Design review of a nanobody against a ketosteroid isomerase homolog

The target, a ketosteroid isomerase homolog from Bacteroidota: MKKIIYTAKVLVILILSSISSYAQQFNGNRDDIDVILKNTAQFSAYVMASDYQGISNSYTADAKIFPNKSNILSGDSIIEYWTLPEGISTPYHKIRQEEITIVGNTAYDYGYYEGKTKHKDGRISTWAGKYVIVWKKVDADWKMYLDIWNSTPQQSLP

The starting nanobody: QVQLVESGGGLVQAGGSLRLSCAASESTSGVIKMGWFRQAPGPEREFVATIQLSEGGTYYRNSVKGRFTISRDNAKNTVYLQMNNMKPEDTAVYYCAAIELDPDNPGDRLFYWGQGTQVTVSS

Predicted structure:
Amino acid sequence: MKKIIYTAKVLVILILSSISSYAQQFNGNRDDIDVILKNTAQFSAYVMASDYQGISNSYTADAKIFPNKSNILSGDSIIEYWTLPEGISTPYHKIRQEEITIVGNTAYDYGYYEGKTKHKDGRISTWAGKYVIVWKKVDADWKMYLDIWNSTPQQSLP
Amino acid sequence: QVQLVESGGGLVQAGGSLRLSCAASESTSGVIKMGWFRQAPGPEREFVATIQLSEGGTYYRNSVKGRFTISRDNAKNTVYLQMNNMKPEDTAVYYCAAIELDPDNPGDRLFYWGQGTQVTVSS
């Protein structure tokens, strides 16, 4: 009887360990986290709509972005960075948080992103990466203060 | 690979004008935008003006609208920045940029930079 009980406990621990490796971690005030999640989804919607003013307004006035293979950009350079020529668009964009931690009026947020680019000739390219965003609370809202990202290898699932 | 050479920088009195030019040494095939960025002391290059190569749409930072004009001569692979009514706060190193979607990851941009040209506006 004792050996069977230990075997069942070990199995349960291994299953719980596997499950926990996929859980998101949201640490802090729930209302603040909910605003950040809403604003993240809204940012992706602005990207997909080519709403460059909406993209720019998602950042603090003193924000900095850290694009891959680029210098640090700020101010009007942020909206220019996101601006695509006519005939090129981003029909799909999604951010998937791994962890958000609220510390007073600052939030630390990291995770993964994916998107698709529609080229002028109609060809679709898929891309993916990882990010870290530092958010600041501005009045009752949350805006991106520091935004860094870089690509990840594409993984094919069998 | 695109190589960019700026010219036309120098010293100008406040209220004066300068014209920058940027010649691409090779074809701009694949480049979606060209333009000008500037860097005063500090780590950041700030956007000044860009022009879309396919349809000629232009974009300007707010502080230069109405004073600066970006244009392109497609026959010479050259982009110009006409800077009028210049102010001391326009003092910077001006960099020409060519911008391409990263062919491997088109969510990203590849920036090709010139060497920079100093612009100094005396009061």
């Amino acid at each position: 009887m004792k050996k069977i009980i230990y075997t069942a406990k070990v199995l349960v621990i291994l299953i719980l360990s596997s499950i926990s490796s996929y859980a998101q971690q949201f640490n802090g005030n729930r209302d603040d986290i909910d605003v950040i999640l809403k604003n993240t989804a809204q940012f992706s919607a602005y990207v997909m709509a080519s709403d460059y003013q909406g993209i720019s307004n998602s950042y603090t006035a003193d924000a900095k972005i850290f694009p891959n293979k680029s210098n640090i950009l700020s101010g009007d350079s942020i909206i220019e960075y996101w601006t695509l020529p006519e005939g090129i668009s981003t029909p799909y964009h999604k951010i998937r948080q791994e962890e958000i931690t609220i510390v007073g009026n600052t939030a630390y947020d990291y995770g993964y992103y994916e998107g698709k680019t529609k080229h002028k000739d109609g060809r679709i390219s898929t891309w993916a990466g990882k990010y870290v965003i530092v958010w600041k609370k501005v009045d009752a809202d949350w805006k991106m203060y520091l935004d860094i990202w870089n690509s990840t290898p594409q993984q094919s699932l069998p | 690979q695109v190589q960019l050479v700026e010219s036309g920088g120098g010293l100008v009195q406040a209220g004066g004008s300068l014209r920058l030019s940027c010649a691409a040494s090779e074809s701009t095939s694949g480049v979606i935008k060209m333009g000008w960025f500037r860097q005063a002391p500090g780590p950041e290059r700030e956007f000044v003006a860009t022009i879309q190569l396919s349809e000629g749409g232009t974009y300007y930072r707010n502080s230069v609208k109405g004073r600066f004009t970006i244009s392109r001569d497609n026959a010479k692979n050259t982009v110009y920045l006409q800077m009028n009514n210049m102010k001391p706060e326009d003092t910077a190193v001006y960099y020409c940029a060519a911008i391409e979607l990263d062919p491997d990851n088109p969510g990203d941009r590849l920036f090709y930079w010139g060497q920079g040209t100093q612009v100094t506006v005396s009061s």

The site centers on a target helix bearing Asp76, Ser77, Ile79, Glu80, Tyr81 and Trp82, and on the loop that follows it from Thr83 to Ile88. Nearby strands contribute Thr117, His119, Trp127 and Trp149, while other loops supply Asn68, Lys69 and Lys120. Numbering runs sequentially along each chain and follows no antibody scheme.

All structures and binding effects described here are computed predictions, not experimental measurements. Each round applies one or more swaps to the baseline, the best design up to that point, and is compared with it.

Round 1 makes the swap Glu100→Met in the binder's CDR3, where the glutamate has no lasting contact with the target. Predicted binding is stronger, and Met100 enters the baseline. The methionine has no lasting contact either. Elsewhere, binder Tyr59 shifts from the target's Thr83 to Ile79 and Glu80, and binder Leu101 leaves target Ile88. The contacts do not explain the gain, which may be an indirect effect on the shape or charge of CDR3.

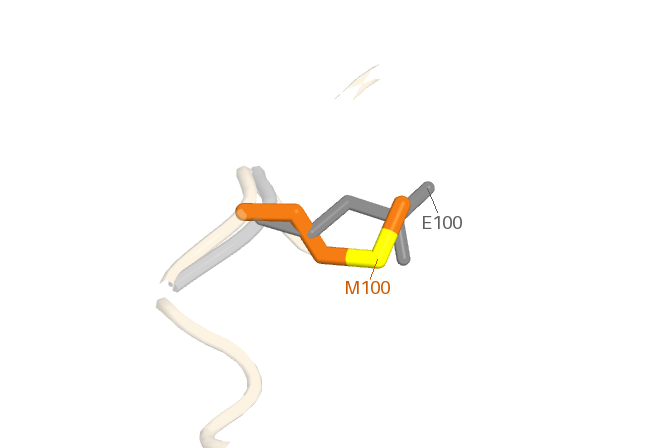
Glu100→Met, with the old side chain in gray and the new in orange; target residues, blue in these close-ups, are too distant to appear here. These views use one predicted model apiece and draw its polar contacts as dashes; the discussion ignores those that don't recur across predictions.

Round 2 tries Glu55→Asp in CDR2. The glutamate rests against the target's Glu86 and forms a salt bridge with its Lys120. The swap is predicted to be neutral, so the baseline stands. Asp55 loses the bridge and lies near the like charge of Glu86, but it hydrogen-bonds to that residue's backbone, which may offset the cost.

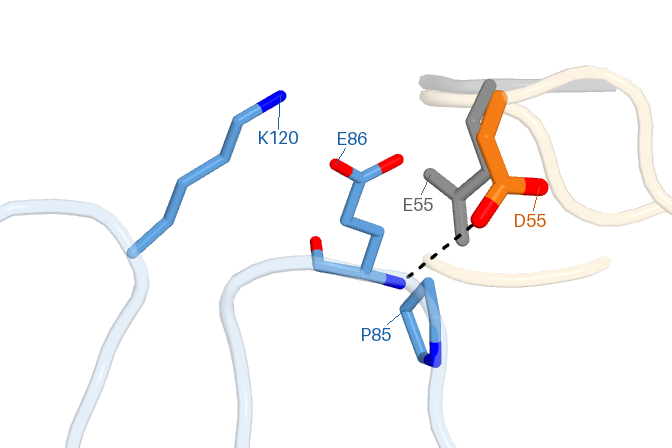
Glu55→Asp beside target Pro85, Glu86 and Lys120.

Round 3 pairs Gln52→Ser with Ser54→Asp, both in CDR2. Gln52 hydrogen-bonds to the backbone of target Leu84 and lies against Pro85, while Ser54 hydrogen-bonds to target Lys120. The calculation favors the pair, and both are carried forward. Ser52 keeps the Pro85 contact, Asp54 forms a salt bridge with Lys120, and binder Ile32 and Lys33 gain contact with target Ile88 and Pro85, respectively. Either the new charge pair or a closer fit around the smaller serine could be responsible.

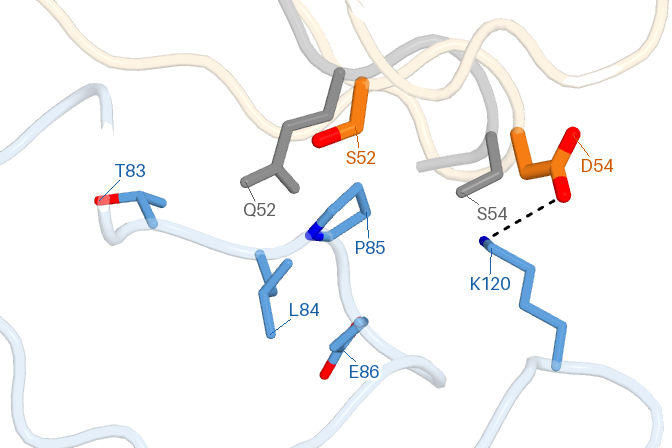
Gln52→Ser and Ser54→Asp with the target's Thr83 to Glu86 stretch and Lys120.

Round 4 combines Ile32→Val in CDR1 with Phe111→Met in CDR3. The isoleucine spans the target's Pro85 and Ile88, and the phenylalanine sits against its Tyr81. Together they are predicted to be harmful and are dropped. Val32 reaches only Pro85, though binder Leu101 picks up Ile88, and Met111 makes no stable contact. Both swaps give up nonpolar packing, so either could account for the loss.

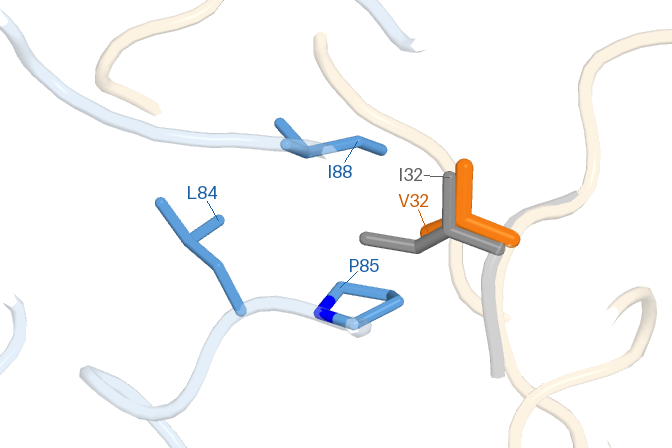
Ile32→Val near target Leu84, Pro85 and Ile88.

Round 5 tests Leu101→Phe in CDR3, where the leucine only grazes the target's Leu84, Ile88, Thr117 and His119. Predicted binding is weaker, and the leucine stays. The ring does settle against those residues, but binder Pro106 loses its hold on Thr117 and His119. The extra bulk seems to fill this space at a neighbor's expense.

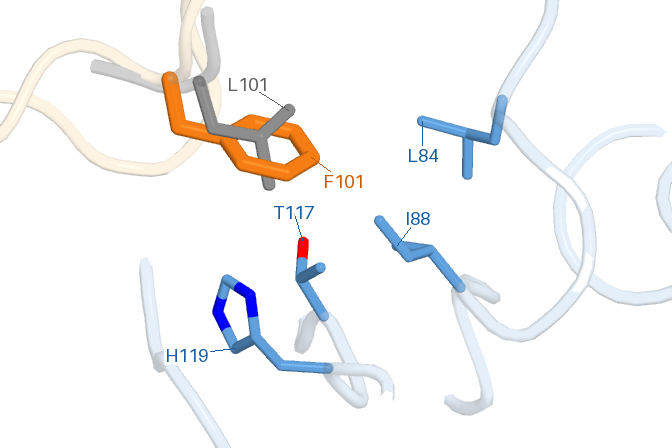
Leu101→Phe among target Leu84, Ile88, Thr117 and His119.

Round 6 brings Asp54→Tyr in CDR2 and Asp108→Val in CDR3. Asp54 is salt-bridged to the target's Lys120, and Asp108 hydrogen-bonds to its Trp149. The combination is predicted to be strongly deleterious and is set aside. Tyr54 trades the bridge for packing against Pro85, Ile88 and Lys120, while Val108 cannot accept a side-chain hydrogen bond and merely brushes the target. This round alone cannot divide the cost between them.

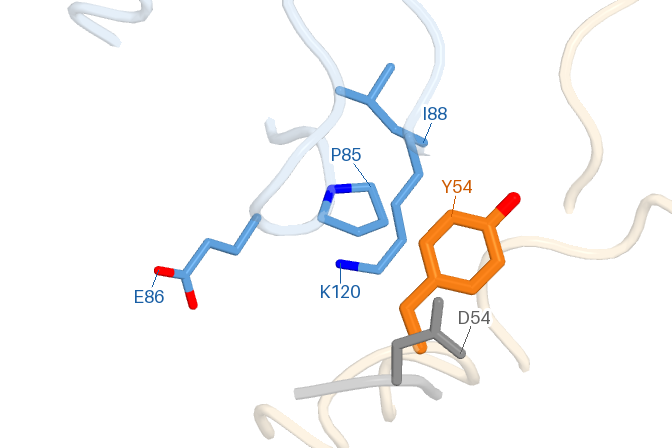
Asp54→Tyr with target Pro85, Glu86, Ile88 and Lys120.

Round 7 makes the swap Tyr59→Met in CDR2, where the ring lies against Ile79 and Glu80 of the target helix. It is predicted to be helpful, and Met59 joins the baseline. The methionine keeps those contacts and also reaches Thr83. Binder Asn62 and Asp108 gain hydrogen bonds to target Asp76 and Asn68, respectively, although binder Lys33 leaves Pro85. A flexible nonpolar chain probably follows the helix surface better than a rigid ring.

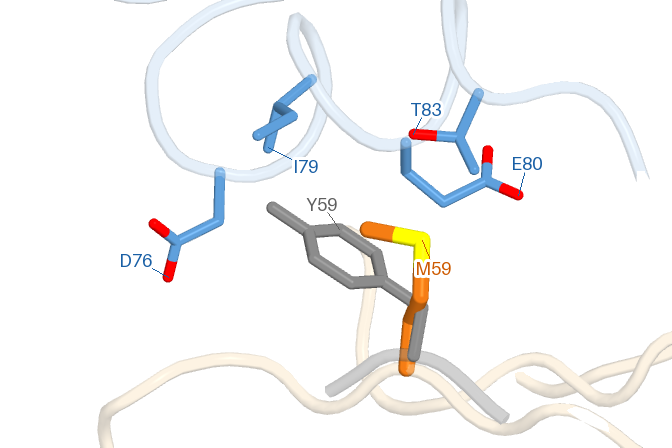
Tyr59→Met against target Asp76, Ile79, Glu80 and Thr83.

Round 8 tries Arg109→Tyr in CDR3. The arginine lies along the target's Tyr81 and hydrogen-bonds to its backbone. The calculation disfavors the swap, so Arg109 remains. Tyr109 retains those interactions, adds a hydrogen bond to the Thr83 backbone and touches Leu84. However, binder Pro106 loses target His119, and binder Asp108 loses target Asn68. The ring may displace the rest of CDR3, and it lacks a positive charge to complement the carbonyls at the helix end.

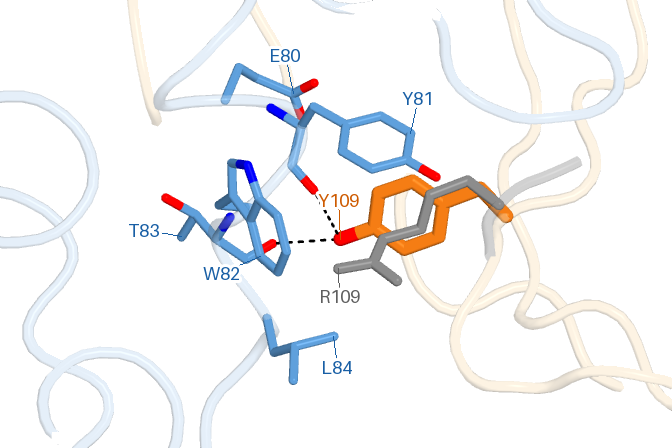
Arg109→Tyr beside the target segment from Glu80 to Leu84.

Round 9 joins two CDR3 swaps, Asp108→Gly and Leu110→Asn. The aspartate hydrogen-bonds to the target's Asn68 and Trp149, and the leucine rests on its Lys69. Predicted binding is much weaker, and neither is kept. Both new residues are left with only glancing contact. Binder Asp102 also loses its salt bridge to Lys69, and binder Pro106 slips off target Thr117 and His119. The damage appears to spread along the loop, though neither swap can be singled out.

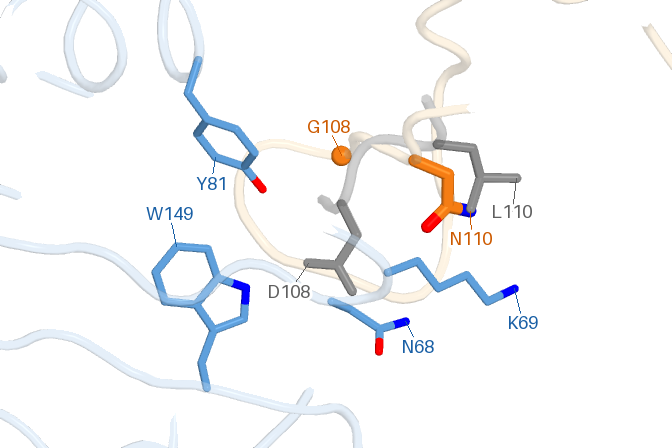
Asp108→Gly and Leu110→Asn with target Asn68, Lys69, Tyr81 and Trp149.

Round 10 changes CDR1 with Ile32→Asn and Lys33→Val. Ile32 covers the target's Pro85 and Ile88, while Lys33 forms a salt bridge with target Glu80 and hydrogen-bonds to the backbone of Glu80 and Thr83. The pair is predicted to be very harmful, leaving the baseline as it is. Asn32 touches only Pro85, Val33 hardly reaches Glu80, and CDR2 loses packing on Pro85 and Lys120. Removing the lysine's polar network is a plausible cause, but the polar replacement at 32 may contribute.

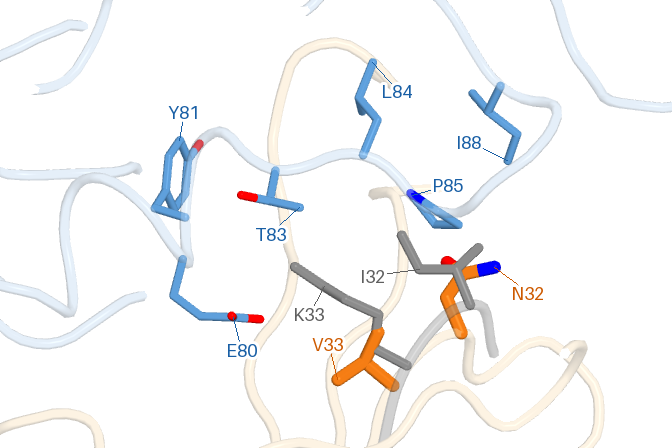
Lys33→Val and Ile32→Asn facing target Glu80, Tyr81, Thr83, Leu84, Pro85 and Ile88.

Round 11 takes Asp54→Tyr by itself, replacing the aspartate that pairs with the target's Lys120. It is predicted to be harmless but no improvement, so Asp54 stays. The ring again lies against Pro85, Ile88 and Lys120, apparently making up for the lost salt bridges from both Asp54 and its neighbor Glu55. This points to Asp108→Val as the main cost in round 6, although the baseline has since gained Met59.

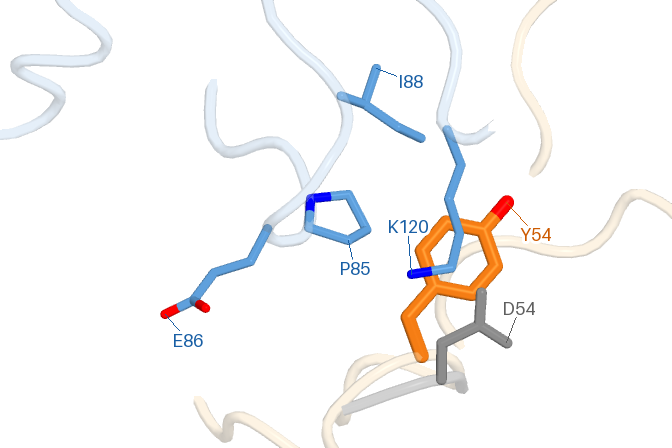
Asp54→Tyr near target Pro85, Glu86, Ile88 and Lys120.

Round 12 tests Arg109→Phe, replacing the CDR3 side chain that rests on target Tyr81 and bonds to its backbone. The swap is strongly disfavored by the calculation and is discarded. Phe109 packs against Tyr81 and Leu84 without a hydrogen bond, and binder Pro106 and Asp108 lose the same contacts as in round 8. Both rings seem to disturb the loop, with tyrosine's hydroxyl perhaps softening the loss by bonding to the target backbone.

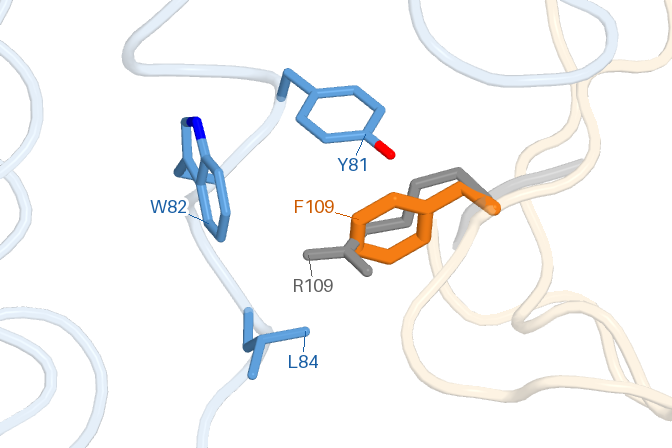
Arg109→Phe with target Tyr81, Trp82 and Leu84.

Round 13 combines Ser52→Ala and Asp54→Ser in CDR2. Ser52 touches the target's Pro85, and Asp54 bridges to its Lys120. Predicted binding is essentially unchanged, as is the baseline. Ala52 and Ser54 keep the packing, without the salt bridge. That bridge therefore looks dispensable, which suggests that the gain in round 3 owes more to shortening Gln52, though that swap is never tested alone.

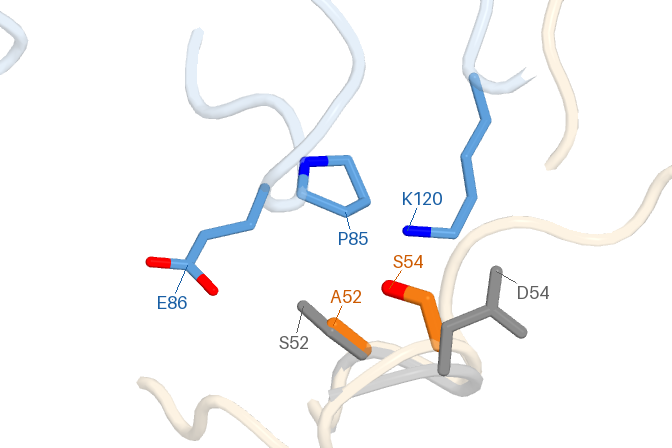
Asp54→Ser and Ser52→Ala beside target Pro85, Glu86 and Lys120.

Round 14 pairs Glu55→Tyr with Met59→Tyr in CDR2. In this baseline Glu55 touches target Pro85 and Glu86, hydrogen-bonds to the Glu86 backbone and bridges to Lys120. Met59 covers target Ile79, Glu80 and Thr83. Predicted binding is far weaker, and both swaps are dropped. Tyr55 has no persistent contact, and Tyr59 retains only Thr83. Undoing round 7 probably explains part of the decline, and the lost polar contacts at 55 may add to it.

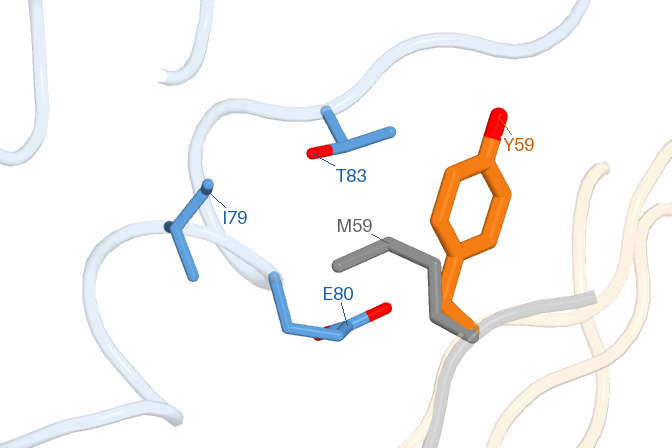
Met59→Tyr against target Ile79, Glu80 and Thr83.

Round 15 reverses a CDR3 charge with Asp102→Lys, where the aspartate forms a salt bridge with the target's Lys69. This is predicted to be highly deleterious, and Asp102 is retained. Lys102 only skims target Asn68 and Ser151, binder Asp108 loses Asn68, and binder Leu110 comes off Lys69. New contacts from the framework and Asn105 do not compensate. Replacing attraction with repulsion likely pushes this side of CDR3 away from Lys69.

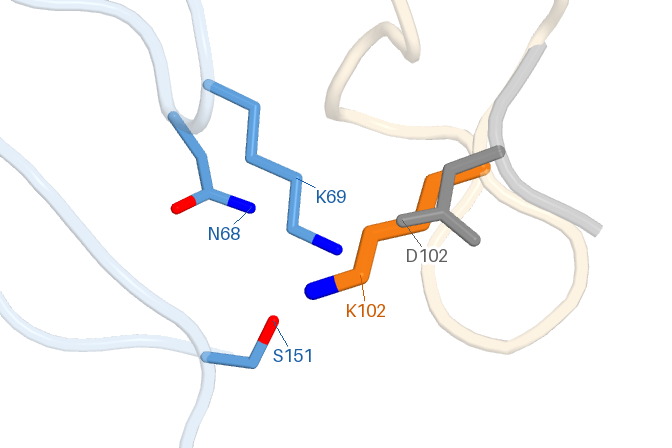
Asp102→Lys near target Asn68, Lys69 and Ser151.

Round 16 makes the swap Gly107→Val in CDR3, where the glycine lightly touches the target's Tyr81, Thr117 and Trp127. The predicted effect is neutral, and the baseline keeps glycine. Val107 nestles against target Trp82 and Trp127 and makes a backbone hydrogen bond to Tyr81. Meanwhile, binder Leu110 and Phe111 lose Lys69 and Tyr81, respectively, so the gains and losses appear to cancel.

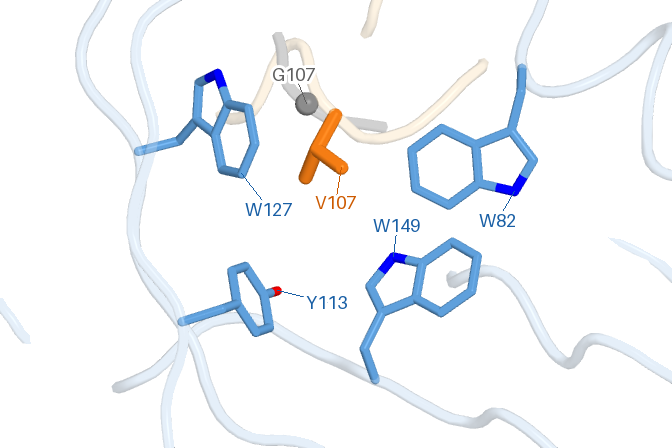
Gly107→Val among target Trp82, Tyr113, Trp127 and Trp149.

Round 17 tries Ser52→Asp, at the CDR2 position resting on the target's Pro85. The calculation shows no clear preference, so Ser52 stays. Asp52 keeps that contact, and binder Arg109 gains a backbone hydrogen bond to target Tyr81. Binder Thr50 loses its bond to target Glu80, and binder Glu55 loosens from the target loop. With serine, alanine and aspartate all tolerated, short length seems to matter more here than chemistry.

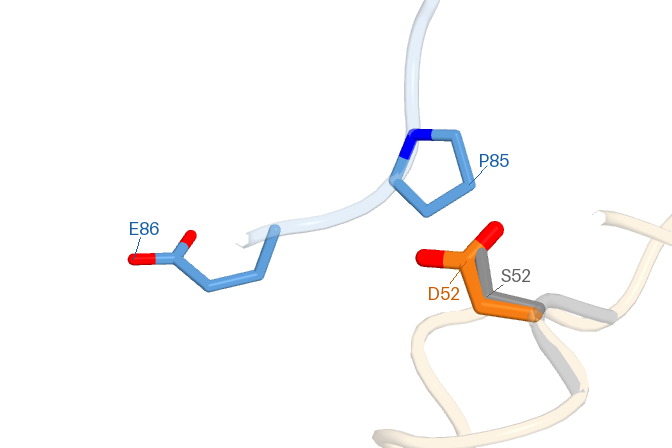
Ser52→Asp beside target Pro85 and Glu86.

Round 18 tests Thr50→Trp in CDR2, where the threonine both packs against and hydrogen-bonds to the target's Glu80. The swap is predicted to be harmful and is not adopted. Trp50 still bonds to Glu80, and binder Phe37 now meets the helix, but binder Phe47 loses target Ser77 and binder Ser52 loses Pro85. The large indole probably changes how the nanobody sits on the helix.

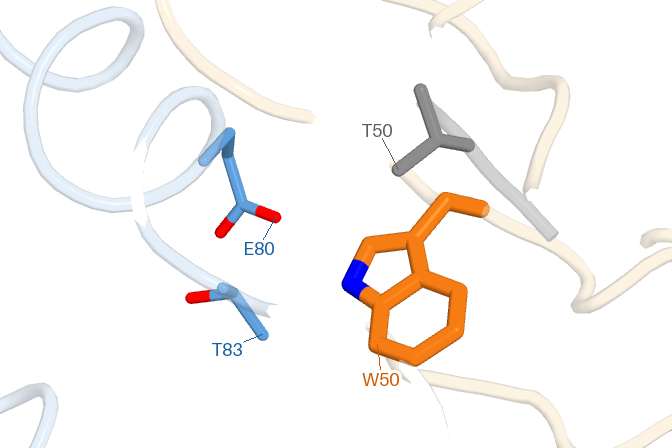
Thr50→Trp with target Glu80 and Thr83.

The best design overall is the baseline from round 7, carrying Glu100→Met, Gln52→Ser, Ser54→Asp and Tyr59→Met. Its predicted binding is much stronger than that of the starting nanobody, and its interface is modelled with confidence.

Its sequence: QVQLVESGGGLVQAGGSLRLSCAASESTSGVIKMGWFRQAPGPEREFVATISLDEGGTMYRNSVKGRFTISRDNAKNTVYLQMNNMKPEDTAVYYCAAIMLDPDNPGDRLFYWGQGTQVTVSS

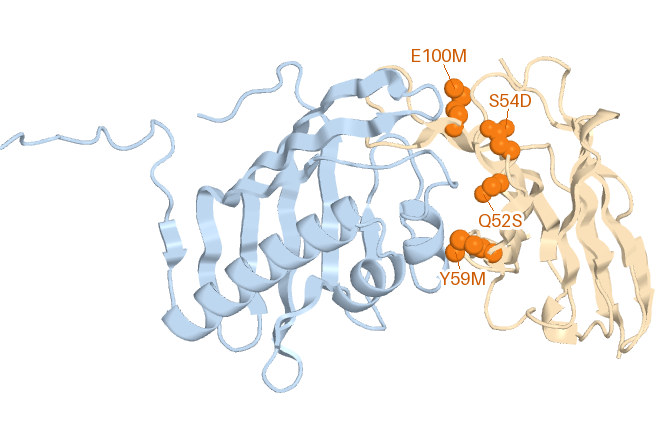
The final complex, with the target in pale blue, the binder in pale orange and the side chains that differ from the start as orange spheres.

Along the target helix, the predictions favor a compact hydrogen-bonding threonine at binder position 50, a flexible methionine at 59, and arginine at 109 against Tyr81. They also support keeping Lys33 on target Glu80, Ile32 on the Pro85 and Ile88 patch, and Phe111 on Tyr81, although these are changed only in pairs. Framework Glu44, Phe47 and Asn62 contact the target but are untested.

On the side bearing the target's Asn68, Lys69 and Trp149, the predictions favor an acid at binder position 102 and probably a hydrogen-bond acceptor at 108, with Leu110 retained beside them. Near target Pro85 and Lys120 there is more freedom: 52 accepts several short residues, 54 takes aspartate, serine or tyrosine, and 55 takes either acid. Methionine is preferred to glutamate at 100, for reasons the contacts leave open.

The changes to avoid, by these predictions, are a positive charge facing target Lys69, removal of the polar groups that anchor CDR1 and CDR3, and aromatic rings at binder positions 50, 59, 101 and 109. Added contacts are a poor guide on this target when they cost neighboring residues theirs, as with the rings that pull binder Pro106 away from target His119.